# Fitting a minibinder to an Azospirillum toxin

The binder covers an exposed strand of an Azospirillum toxin, the loops on either side, and a helical patch near the end of the target chain. Every structure and effect described here is predicted by computer, not measured.

Target sequence, possibly one domain of the toxin: MHCWDDAKNEANRAKHGIDFAAAVLVFEALTVEFEVADSLARYGEVRLNAFGTIADRLFLCVYTPRCGWRHIISLRRASKKEVQLYG

Starting binder, 64 residues: QSARERLAEAIDRFIDSGATTFEFRAHGFRLLIRVRRQSPSEKRIIRRLKRRQGEELDRILANQ

Here is the predicted structure of the unmutated complex.
């Protein structure tokens, strides 16, 4: 189950052309997820990088886990370096 | 045994077990790794994470 701020979804659509509703596809084809380094110290909350494949392209979903759901922070195509590391 | 060595051994056991979830904590360092399954490609990614997260753990301990 996924949730998000509508304003952040609009910004993500404007910046990356991707709606947060697509996050379910990342998790359906998850490659790996792991904690963002020092996220609790940096942001005051645990954040996770989730890499998954949509239509043969690697995507990154950054989210904060909540009780029973994921709060989506960003969703974008993986960079070239990220594809080399996690693709 | 150093914290980095304990992390490396824990990740090696994670790879060998084929489990899908891994957690590790030491000295304010916390790591969570999840994979859908441990295919050969996902094992390669976990090994890359072992190297990078070992470096991060050393960095954190050096700043204490």
């Amino acid at each position: 189950m996924h949730c998000w701020d509508d304003a952040k979804n609009e910004a993500n659509r404007a910046k990356h052309g991707i709606d947060f509703a697509a996050a379910v596809l990342v998790f359906e084809a998850l490659t790996v997820e792991f904690e963002v380094a020092d996220s609790l110290a940096r942001y005051g909350e645990v954040r996770l990088n989730a890499f998954g494949t949509i239509a043969d392209r690697l995507f990154l979903c950054v989210y904060t886990p909540r009780c029973g759901w994921r709060h989506i922070i960003s969703l974008r195509r993986a960079s070239k370096k990220e594809v080399q590391l996690y693709g | 045994q150093s914290a980095r060595e304990r992390l490396a051994e824990a990740i090696d056991r994670f790879i060998d077990s084929g489990a899908t979830t891994f957690e590790f904590r030491a000295h304010g360092f916390r790591l969570l790794i999840r994979v859908r399954r441990q295919s050969p490609s996902e094992k390669r990614i976990i090994r890359r994470l072992k190297r990078r997260q070992g470096e991060e753990l050393d960095r954190i301990l050096a700043n204490q």

The binder's second strand pairs with the target's backbone at E33 and E35, while its second helix lies over target V32, F34, L85 and Y86. Each variant is built on the current lead, meaning the best design so far.

## The helix face, the paired strand and their surroundings

Swapped into the starting design, R to E at position 52 impairs predicted binding. Binder R52 only grazes target L85 and Y86, yet the glutamate version cannot be placed reliably. A negative charge may sit badly by the end of the target helix.

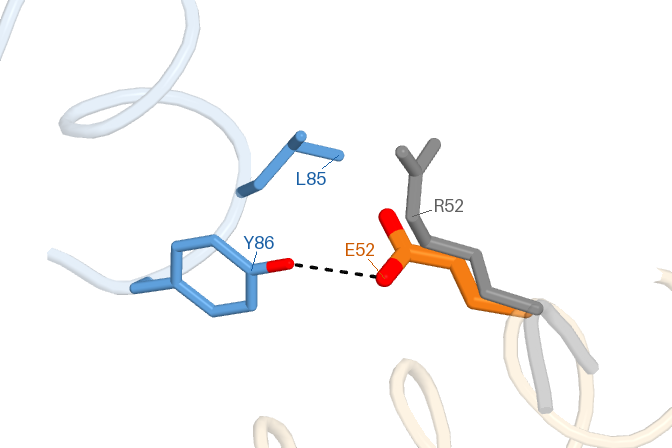
R to E at position 52 near target L85 and Y86, with the old side chain gray, the new one orange and target residues blue. The close-ups each come from a single predicted structure, whose polar contacts are dashed; the text goes by what most predictions agree on, which may be fewer bonds.

G to R at position 28 leaves predicted affinity about level. Glycine has no consistent contact, and arginine just brushes target D38 and A41, apparently too lightly to matter alone. The change is not kept.

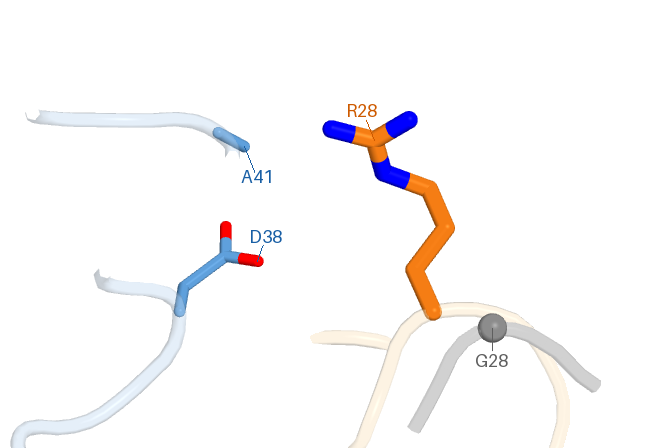
G to R at position 28, with target D38 and A41.

For R to D at position 34, the computed verdict is detrimental. Binder R34 pairs backbones with target E33, rests against it and forms a salt bridge to it. Aspartate yields no dependable bound arrangement, plausibly because attraction becomes repulsion.

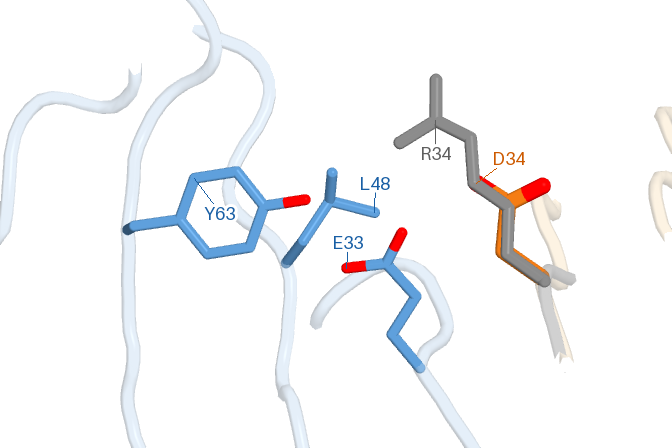
R to D at position 34, with target E33, L48 and Y63.

With Q to R at position 1, the binder is expected to bind about as avidly as the current lead. Neither residue holds a target contact. Binder R34 now sits near the similarly charged target R70, at no evident cost.

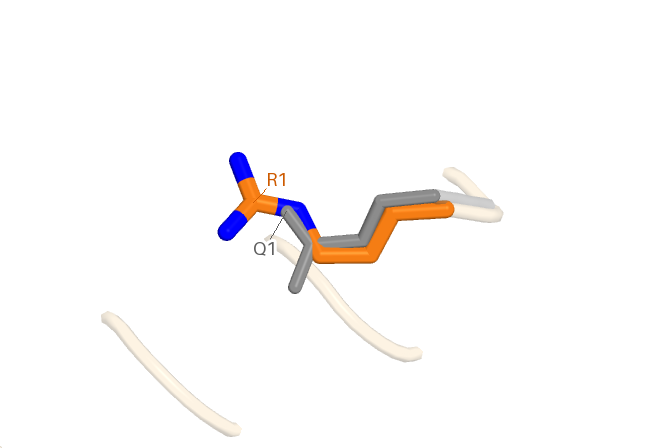
Q to R at position 1, with no target residue near enough to draw.

E to Q at position 42 is predicted to preserve affinity. Glutamate skims target L30 and T31, and glutamine skims only T31, so the charge seems to contribute little.

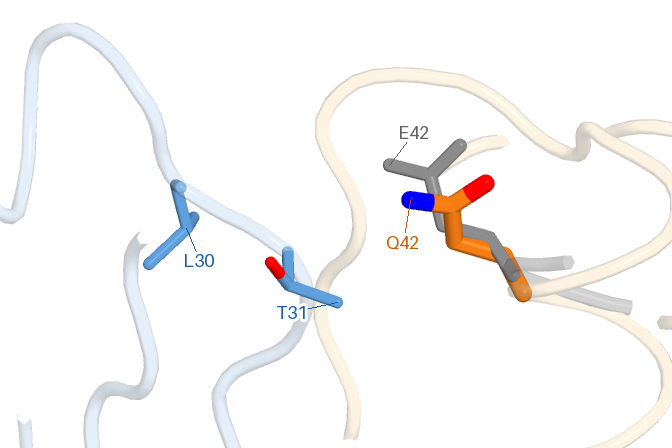
E to Q at position 42, with target L30 and T31.

Changing I to V at position 60 makes no real difference to modelled binding. Both side chains only just reach target D38, so trimming a carbon probably gives up little. The starting design remains the current lead.

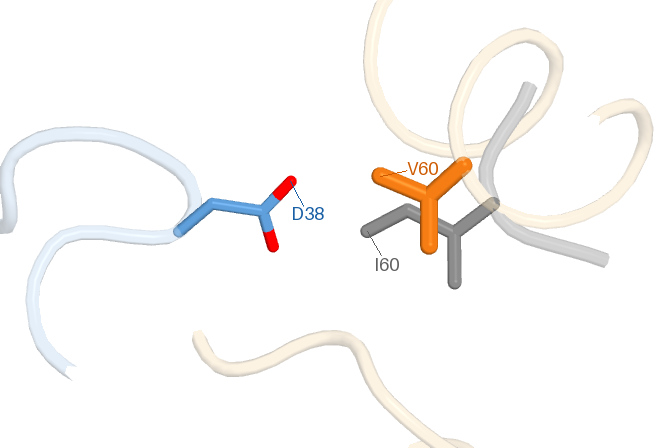
I to V at position 60, beside target D38.

## The rim of the site

Combining G to R at position 28 with S to R at position 41 gives a predicted affinity gain. Neither original residue engages the target steadily, whereas binder R28 brushes target D38 and binder R41 brushes target G87. Since R28 alone was neutral, R41 or the pairing may be responsible, but R41 is not tested alone. Both are carried forward.

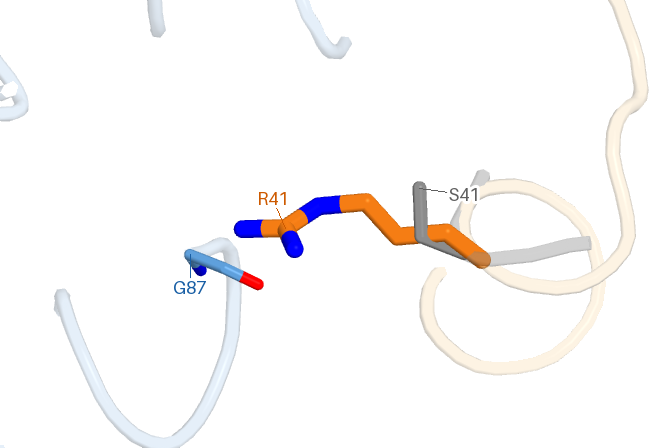
S to R at position 41, beside target G87.

R to K at position 28, together with R to S at position 41, is computed to be detrimental. Both light contacts disappear, and binder E56 comes close to target D38, acid against acid. Arginine's reach may matter, though the two changes cannot be separated here. Both arginines stay.

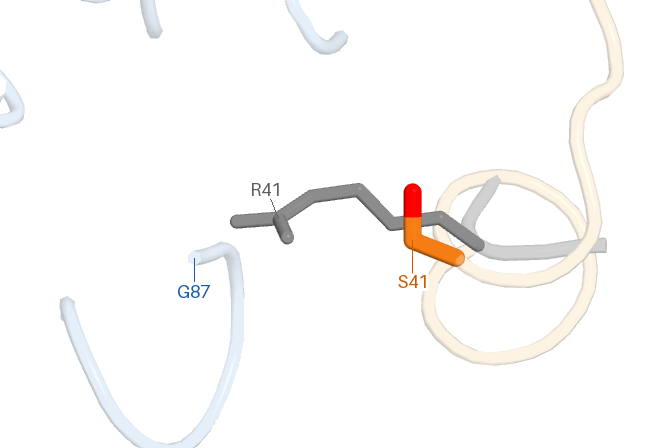
R to S at position 41, beside target G87.

## Where the helix and strand meet the target

The variant with G to L at position 54 is expected to bind more tightly and becomes the current lead. Contacts do not explain this, as neither residue keeps one with the target. Leucine favors helices far more than glycine does, so it may steady the binder's second helix.

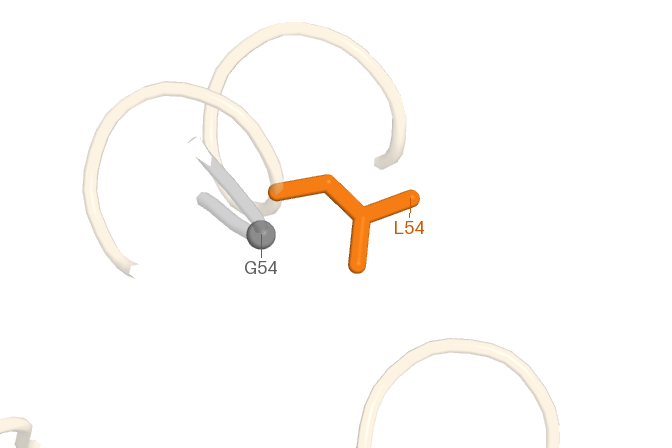
G to L at position 54, with no target residue close enough to show.

I to L at position 45 is predicted to lower affinity sharply. Isoleucine nestles against both target V32 and Y86, while leucine keeps only Y86. The two are equal in size and similarly hydrophobic, which suggests that the position of the branch decides the fit.

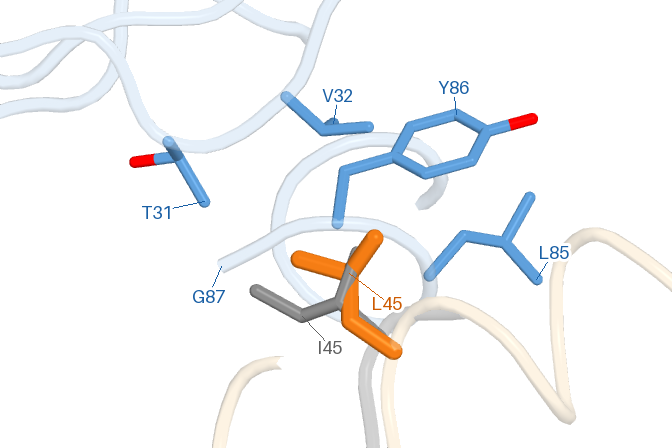
I to L at position 45, with target T31, V32, L85, Y86 and G87.

Introducing L to S at position 31 boosts predicted binding, and the change is kept. Leucine grazes target F34 and E35, and serine only E35, but binder R52 gains a hydrogen bond to target Y86. The benefit may be indirect, with a smaller strand residue letting the helix settle differently.

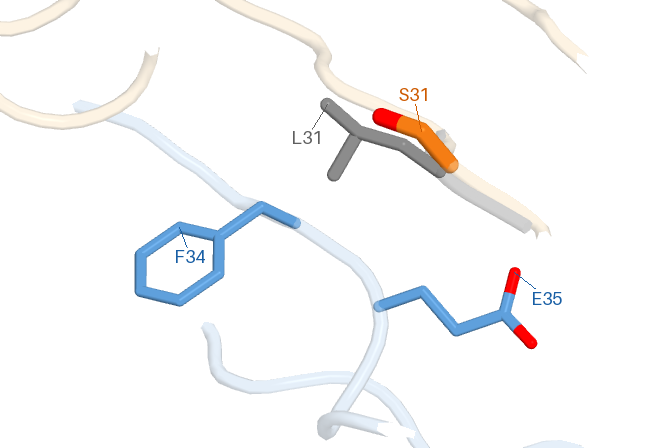
L to S at position 31, with target F34 and E35.

R to K at position 34 brings a predicted affinity loss. Lysine retains the backbone pairing, packing and salt bridge with target E33. However, binder R30 stops resting on target E35, and binder R52 loses its hydrogen bond to target Y86. Taken with the aspartate result, this suggests that arginine's shape matters along with its charge.

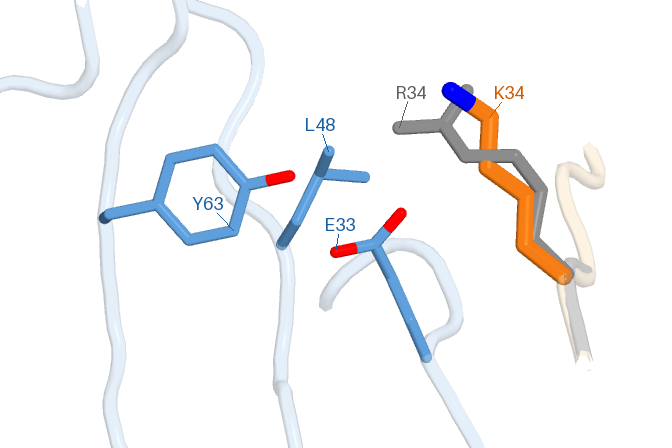
R to K at position 34, with target E33, L48 and Y63.

## The helix over target F34, A37 and D38

For E to G at position 56, the computed verdict is unfavorable. Glutamate leans on target A37, though it lies near the negative D38. Glycine has no lasting contact and may also loosen the helix. A new hydrogen bond from binder R36 to the backbone of target F27 does not make up the difference.

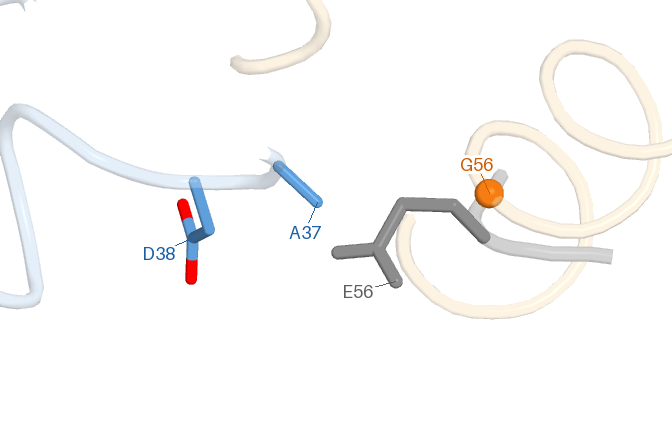
E to G at position 56, with target A37 and D38.

With E to D at position 56, the binder is expected to bind more avidly, making this the current lead. Aspartate still rests on target A37 without bringing its charge close to D38, and binder I60 now packs against that target aspartate. Read alongside glycine, the likely lesson is to keep the packing while easing the repulsion.

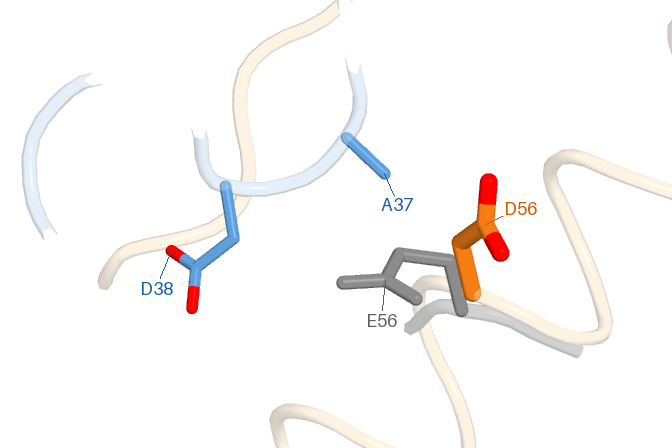
E to D at position 56, with target A37 and D38.

Q to F at position 53 is modelled as lowering affinity. Phenylalanine presses against target F34, which glutamine hardly reaches, and binder R41 gains a hydrogen bond to target T31. But packing is lost between binder L32 and target L48, and between binder R52 and target L85. The ring may win its contact by displacing others.

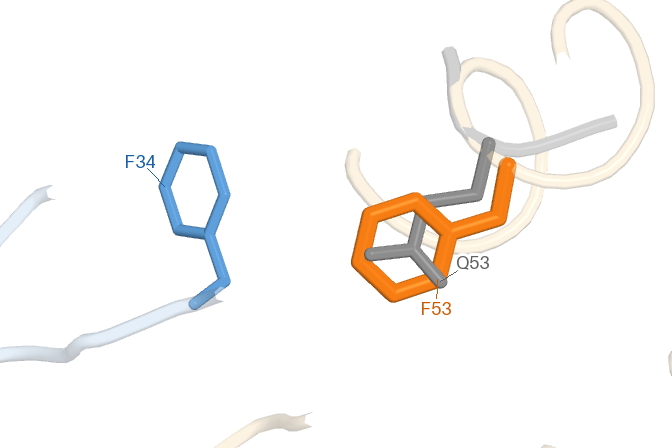
Q to F at position 53, beside target F34.

Placed in the current lead, L to A at position 49 severely impairs predicted binding. Leucine covers target F34, whereas alanine makes no stable contact, probably leaving a hydrophobic gap. The salt bridge from binder R28 to target D38 also goes.

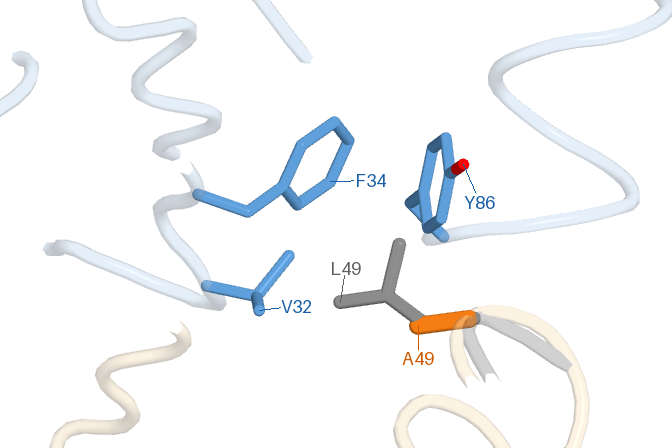
L to A at position 49, with target V32, F34 and Y86.

## The loop after the binder's second strand

R to L at position 36 gives a large predicted affinity loss. Arginine hydrogen-bonds to the backbone of target E28 and lies against L30, while the leucine variant has no convincing placement. Leucine's side chain cannot donate that bond, which may leave this end of the strand unanchored.

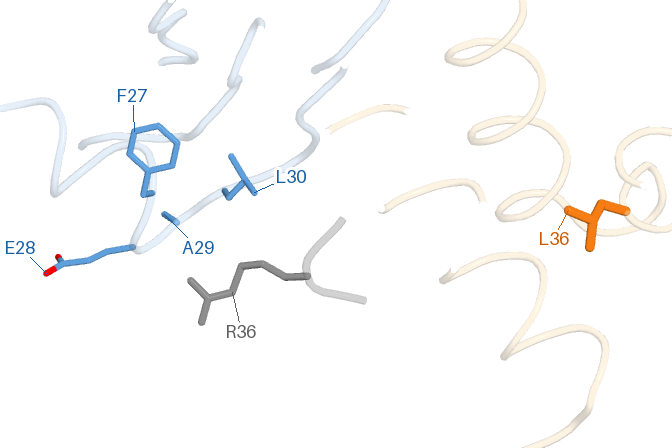
R to L at position 36, laid onto the earlier design's pose, with target F27, E28, A29 and L30.

## What this surface asks of a binder

The best design carries G to R at position 28, L to S at position 31, S to R at position 41, G to L at position 54 and E to D at position 56. It is predicted to bind far better than the start, with a confidently modelled interface.

Final sequence: QSARERLAEAIDRFIDSGATTFEFRAHRFRSLIRVRRQSPREKRIIRRLKRRQLEDLDRILANQ

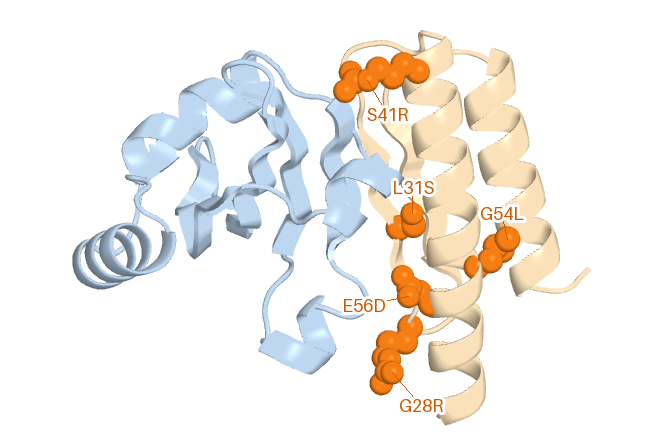
The final complex, with the target pale blue, the binder pale orange and side chains that differ from the start as orange spheres.

The predictions favor a binder strand that pairs with target E35 and E33 through L32 and R34, with arginines facing the target's acids. Binder R28, R30 and R34 form salt bridges with target D38, E35 and E33 respectively, and binder R36 holds the backbone of target E28.

On the binder helix, they favor closely fitted hydrophobic residues: I45 against target V32 and Y86, and L49 against target F34. Binder R48 and R52 cover target L85, and a short aspartate at position 56 rests on target A37. Away from the main contacts, serine at 31, leucine at 54 and arginine at 41 (in company with R28) are preferred.

The predictions argue most strongly against moving the branch at binder position 45, shrinking 49 or putting leucine at 36. They also disfavor acids at 34 or 52, lysine at 34, phenylalanine at 53 and glycine at 56.